Researcher: The target is a DNA-packaging protein from Riemerella, possibly just one domain of it, and the design is a 79-residue minibinder.

Target sequence: MRISKQLKEKLRPDKIKSALCLELDISRSTLNRWLSKENDKIANLIVIDAINKITGLTQEEIFEKKQK

Starting binder sequence: SEEEPVKVPGVTEEQMNFIQDVVVDATPEEAAAAKKGKLTKKQKKVAKLSKKQKKKVQKQVEKDMPEEADVLKAIFKAN

In silico complex, binder last:
């Protein structure tokens, strides 16, 4: 699964990315690896819930929309 | 564990975090400009790494963040 442009933009502020790292109890390096388009660790329900809590984005908004 | 920080000899955790942030956060426009040698302020800071650091960081980013590796390569090649 690929992350949306909207999620990527929401996570650009240092404060927001740091808050997400704290929520998930992971390193910043780990989060940046997960944000890579070829890394699908974000498709985890625990991660999705944390992103929703920190950014307000829903699951539909977190991932790139399907073509059909 | 898989959540441990990425460790690159000769590069601090803070430096690695900054480099990863810069390449992940690059917009398509910023990435294209970097390929033409026009770097943002943060990208210029990444370009100041030593030759040995650049080689190690590039290898690690190619392994961990392959979508972003071309951006990093462009940043290093601009100088």
């Amino acid at each position: 699964m690929r992350i949306s442009k909207q999620l990527k933009e929401k996570l650009r502020p240092d404060k927001i990315k740091s808050a997400l790292c704290l929520e998930l109890d992971i390193s910043r390096s780990t989060l940046n690896r997960w944000l890579s388009k070829e890394n699908d660790k974000i498709a985890n329900l625990i991660v999705i819930d944390a992103i929703n809590k920190i950014t307000g984005l829903t699951q539909e908004e977190i991932f790139e929309k399907k073509q059909k | 564990s898989e959540e441990e920080p990425v460790k690159v000899p000769g590069v601090t955790e803070e430096q690695m975090n900054f480099i990863q942030d810069v390449v992940v956060d690059a917009t398509p426009e910023e990435a294209a400009a970097a390929k033409k040698g026009k770097l943002t302020k943060k990208q210029k800071k990444v370009a100041k790494l030593s030759k040995k650091q650049k080689k190690k960081v590039q290898k690690q980013v190619e392994k961990d963040m392959p979508e972003e590796a071309d951006v990093l390569k462009a940043i290093f090649k601009a100088n």

What is the site like?

Modeller: It is mostly helical and rich in basic residues, including the target's K8, R12, K17, R28, R33, K37 and K41. Among them lie the polar S29, T30, N32 and S36, the hydrophobic W34 and L35, and a loop carrying D25 and S27. All structures and binding effects here are computed, with none measured experimentally.

Researcher: Each variant builds on the current lead, initially the starting binder. What happens with E to D at position 30, in helix 2, and E to M at position 67, in helix 5?

Modeller: This variant is predicted to bind worse. The binder's E30 only grazes the target's R12, while its E67 rests against the target's K37 and E38. The variant has no reliable placement, so neither mutation can be singled out.

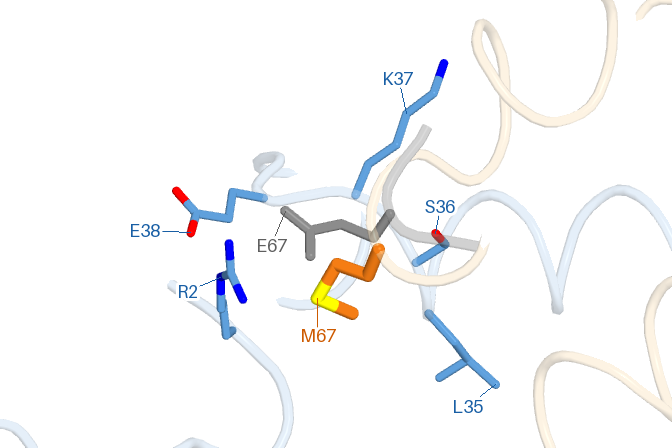
E to M at binder position 67 near target K37 and E38, with the old side chain gray, the new one orange and target residues blue. Throughout, dashed lines are the polar contacts of just the one model drawn; a bond that most other predictions lack is treated as absent in the text.

Researcher: And Q to N at position 20, in helix 1?

Modeller: Predicted binding is essentially unchanged, and Q stays. The shorter amide still meets the target's N32 but loses the hydrogen bond to its S29. The binder's E68 also loses its bond to target S36, so neither bond seems essential here.

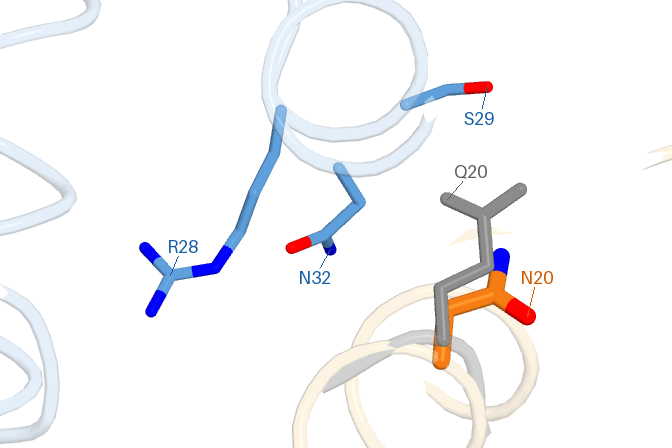
Q to N at binder position 20, with target R28, S29 and N32.

Researcher: What about V to H at position 6, in the N-terminal loop, with Q to K at position 20?

Modeller: The predicted loss is large. The binder's V6 and Q20 both lie against target S29, flanked by R33 and N32. A bulkier ring or an added positive charge may suit this basic surface poorly, but the variant's position is too uncertain to tell.

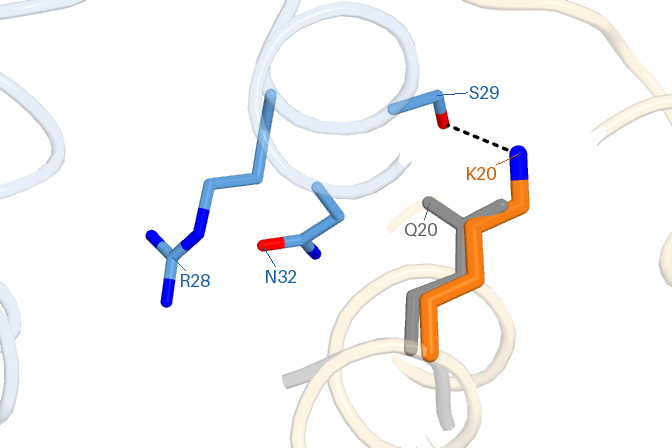
Q to K at binder position 20, with target R28, S29 and N32.

Researcher: Take D to R at position 21 and D to E at position 25, both in helix 1.

Modeller: The pair is predicted to bind far worse, with no dependable arrangement of the complex. In the current lead, both aspartates form salt bridges with target K17, and the binder's D21 also pairs with target R28. Arginine there would plausibly turn attraction into repulsion, though the longer acid at position 25 may contribute.

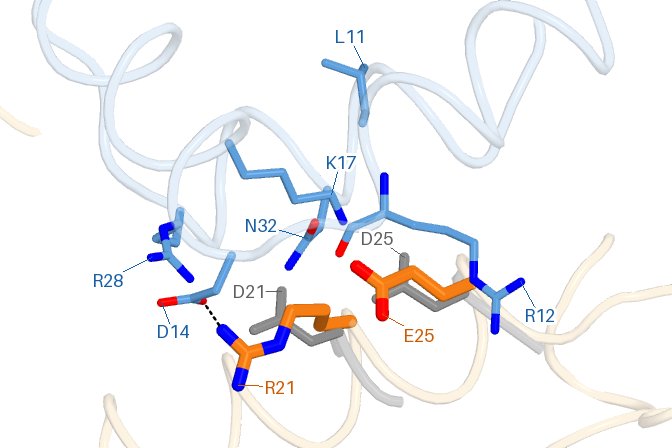
D to R at binder position 21 and D to E at position 25, with target R12, K17 and R28.

Researcher: How about E to D at position 2, in the N-terminal loop, and E to S at position 68, in helix 5?

Modeller: There is little predicted difference, and neither is kept. The binder's D2 loses glutamate's salt bridge to target K41, and its S68 merely brushes target S36, where glutamate makes a hydrogen bond. These contacts appear dispensable in this background.

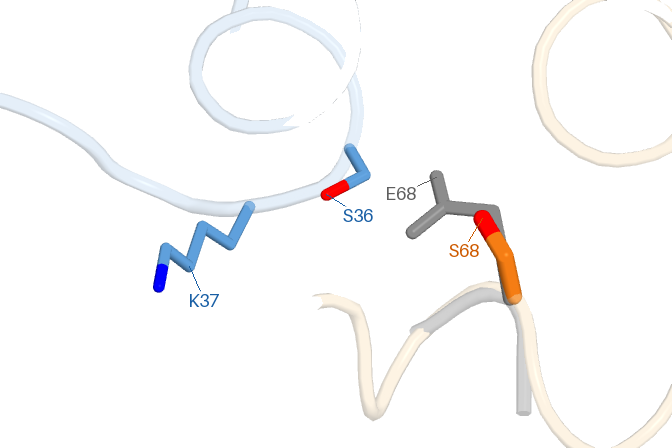
E to S at binder position 68, with target S36 and K37.

Researcher: What comes of V to T at position 6 with E to Y at position 67?

Modeller: They give a predicted gain, and both enter the current lead. Threonine is about valine's size, but its hydroxyl adds polarity, and it hydrogen-bonds to the target's S29 and R33 where valine only touches them. Tyrosine keeps contact with target K37 while removing a negative charge beside target E38. Either mutation could be responsible.

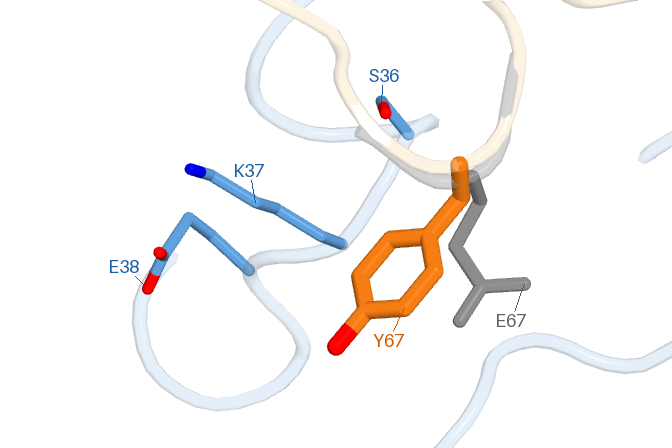
E to Y at binder position 67, with target S36, K37 and E38.

Researcher: And E to K at position 3, in the N-terminal loop?

Modeller: This variant is predicted to bind far better and becomes the current lead. Glutamate hardly reaches the target's S27 and T30, whereas lysine forms a salt bridge with its D25. The neighbouring binder E2 gains backbone hydrogen bonds with target S27 and contact with T30. Matching one acidic spot on a basic target seems to anchor the whole loop.

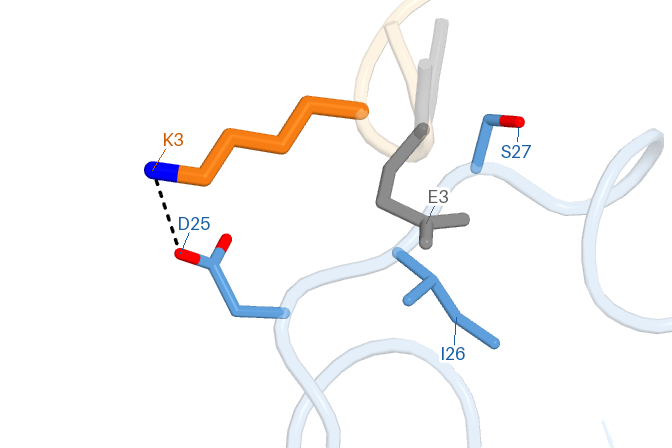
E to K at binder position 3, with target D25, I26 and S27 and the old binder laid onto the new pose.

Researcher: What does E to M at position 2 do?

Modeller: It brings a large predicted loss. The binder's E2 now bonds to the target's S27 and T30, lies against W34 and pairs with K41, while methionine holds no lasting contact. The binder's E4 and T6 lose backbone hydrogen bonds too. Since aspartate is tolerated in the earlier background, this position may matter more once the loop is anchored.

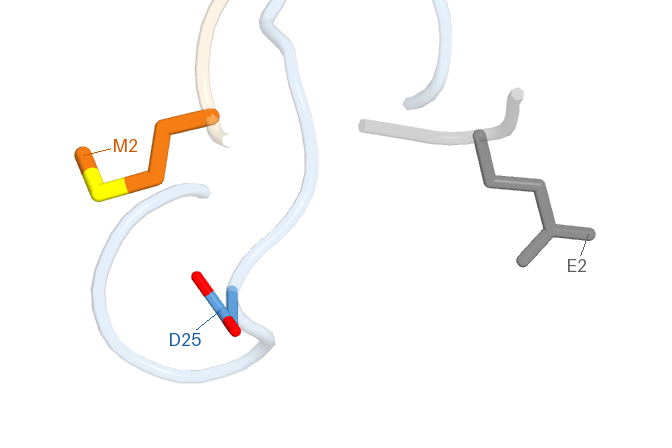
E to M at binder position 2, with target D25 and the old binder laid onto the new pose.

Researcher: How does T to H at position 27, in the loop after helix 1, fare?

Modeller: It is predicted to bind much worse. Threonine only skims the target's E9 and R12, and histidine hydrogen-bonds to both. Yet the binder's distant E2 loses target W34 and K41. Perhaps the new contacts shift the binder at the expense of more useful ones.

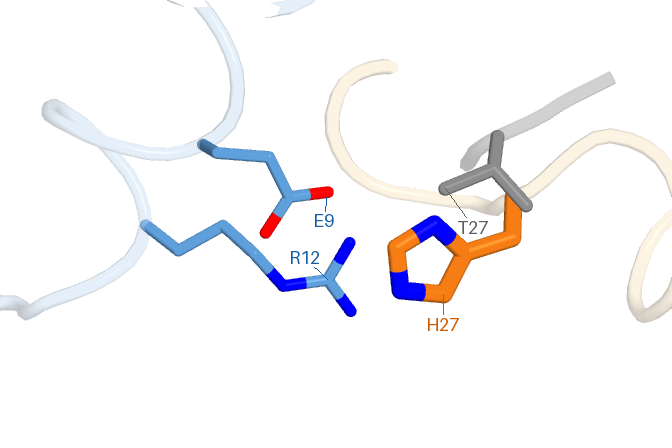
T to H at binder position 27, with target E9 and R12.

Researcher: Consider E to R at position 4, in the N-terminal loop, with V to R at position 24, in helix 1.

Modeller: Predicted binding is far worse, and no trustworthy complex emerges. The binder's E4 makes a backbone hydrogen bond to target S27, and its V24 sits against target L35, near K8. Long cationic side chains could crowd or repel this surface, but their effects cannot be separated.

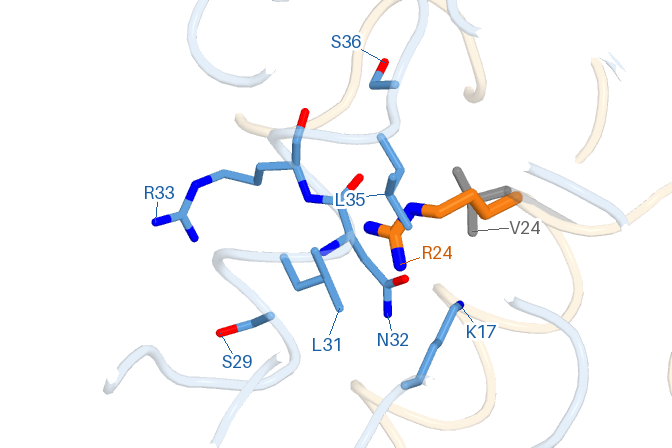
V to R at binder position 24, with target K17, N32 and L35 and the variant laid onto the earlier design's pose.

Researcher: What about E to Q at position 2 and K to R at position 3?

Modeller: Together they cause a large predicted loss. Neither new residue stays in contact, so the salt bridges to the target's K41 and D25 vanish, as do the hydrogen bonds from the binder's E4 and T6. Glutamine lacks the charge and arginine changes its geometry, and either might unseat the loop.

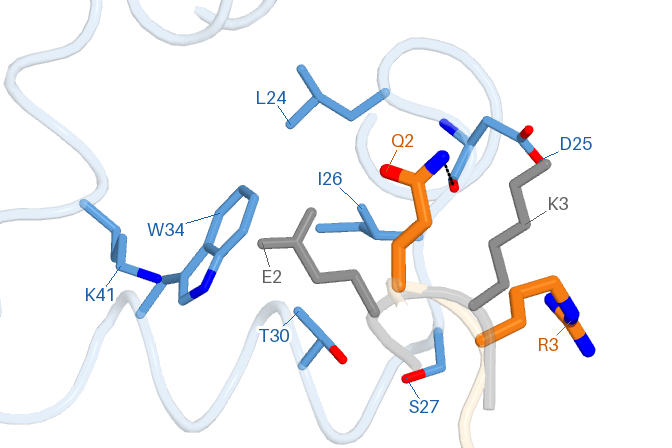
E to Q at binder position 2 and K to R at position 3, with target D25, S27 and K41.

Researcher: And E to D at position 68?

Modeller: The variant is predicted to bind far worse. Aspartate keeps the hydrogen bond to target S36 and gains a salt bridge with K8, but loses the bond to K37's backbone. Meanwhile the binder's E2 lets go of the target's S27 and T30. With serine tolerated earlier, shortening alone is an incomplete explanation, and the disturbed loop may be the real cost.

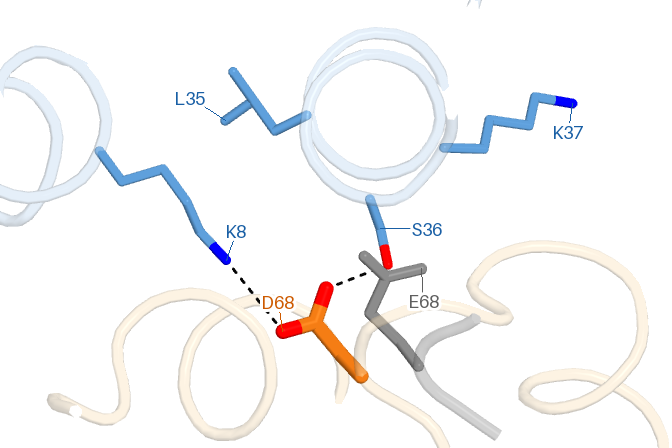
E to D at binder position 68, with target K8, S36 and K37.

Researcher: What happens with V to M at position 24?

Modeller: Methionine is predicted to bind better and joins the current lead. Valine touches target L35 and makes a backbone hydrogen bond to K8, whereas the longer, flexible side chain nestles against the target's K8, L35 and S36. The binder's K63 and P66 also pick up target K37. Fuller nonpolar packing seems to outweigh the salt bridges lost from the binder's D25 and E30.

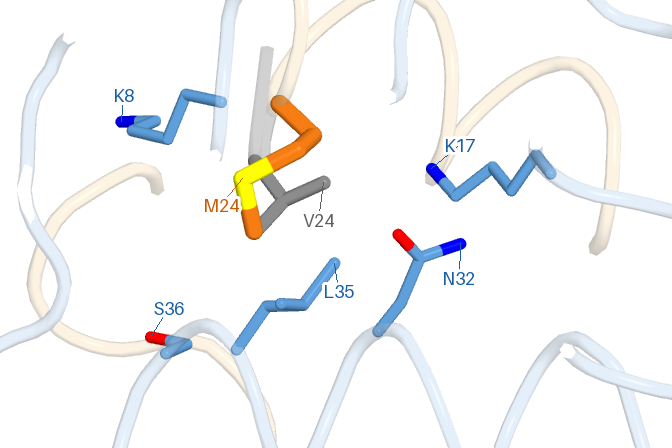
V to M at binder position 24, with target K8, L35 and S36.

Researcher: And M to Q at position 24?

Modeller: That is a large predicted loss, leaving the binder without a well-defined placement. Glutamine is similar in length but puts a polar amide where methionine meets target L35. As the smaller valine is accommodated, hydrophobic character probably matters more than reach.

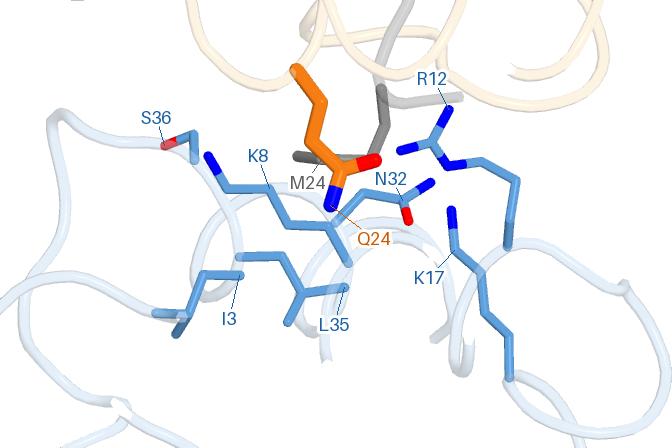
M to Q at binder position 24, with target K8, L35 and S36.

Researcher: How about N to G at position 17, in helix 1?

Modeller: Glycine is predicted to bind much worse. Asparagine leans on target R28, while glycine has only faint contact there, and the binder's E2 loses backbone bonds to the target's S27 and T30. Removing the side chain may leave a gap and loosen the helix.

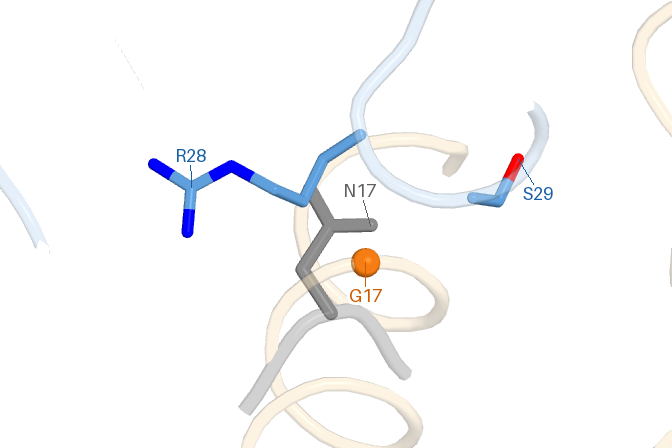
N to G at binder position 17, with target R28 and S29.

Researcher: What does Y to E at position 67 do?

Modeller: Restoring glutamate gives a predicted loss, so tyrosine stays. The ring lies against the target's R2 and S36, and glutamate keeps the S36 contact while forming a salt bridge with R2. The broad aromatic face apparently serves better than the charge pair. This supports a role for tyrosine in the earlier double mutation, without settling threonine's share.

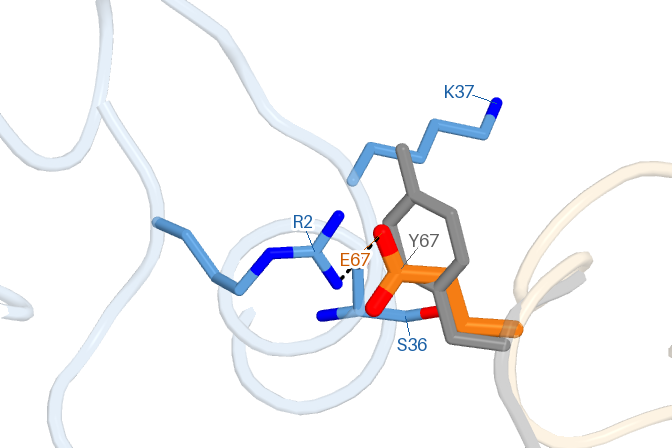
Y to E at binder position 67, with target R2, S36 and K37.

Researcher: And P to K at position 66, in helix 5?

Modeller: Predicted binding falls sharply, and the variant cannot be positioned with any certainty. Proline rests against target K37. Lysine would bring like charges together and remove a rigid residue at the start of the helix, and either could hurt.

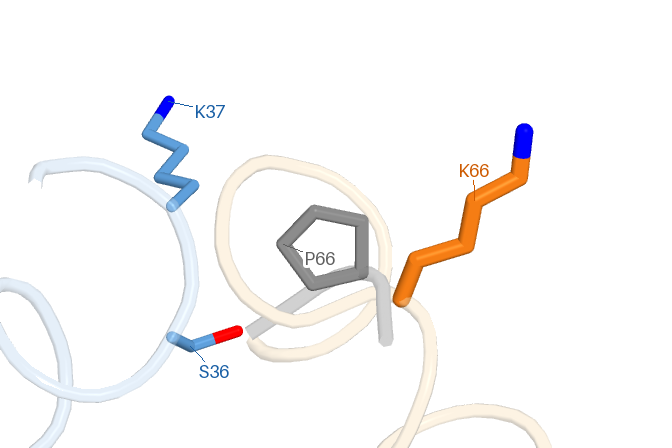
P to K at binder position 66, with target S36 and K37 and the variant laid onto the earlier design's pose.

Researcher: Which design comes out best overall?

Modeller: The one with E to K at position 3, V to T at position 6, V to M at position 24 and E to Y at position 67. It is predicted to bind far better than the start, with a confidently modelled interface.

Final binder sequence: SEKEPTKVPGVTEEQMNFIQDVVMDATPEEAAAAKKGKLTKKQKKVAKLSKKQKKKVQKQVEKDMPYEADVLKAIFKAN

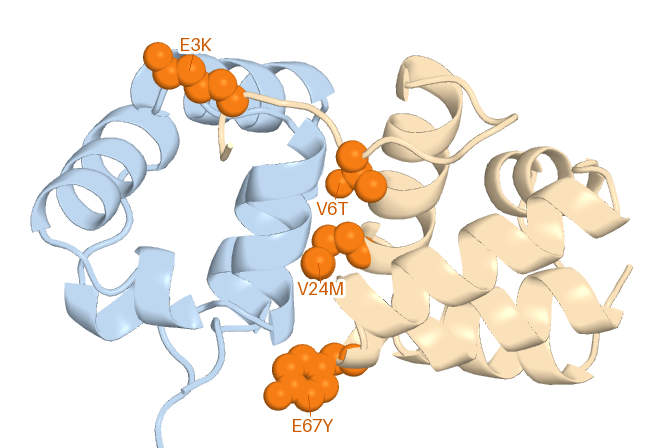
The whole final complex, with the target pale blue, the binder pale orange and side chains that differ from the start as orange spheres.

Researcher: So what does this target want from a binder?

Modeller: The predictions favor an anchored N-terminal loop, with lysine at position 3 facing target D25, glutamate at position 2 reaching target K41, and backbone hydrogen bonds along the target's S27 to T30. Threonine fits at position 6, though its own benefit is uncertain.

In helix 1, they favor a hydrophobic residue at position 24, preferably methionine, against target L35, and asparagine at 17 against target R28. Aspartate at 21 complements the target's K17 and R28, although it is only changed as part of a pair. In helix 5, they favor proline at 66, tyrosine at 67 and glutamate over aspartate at 68.

They argue against added positive charge facing the target's lysines and arginines, polar residues at position 24, glycine at 17, and extra contacts, like those of histidine at 27, that come at the expense of the N-terminal loop's hold.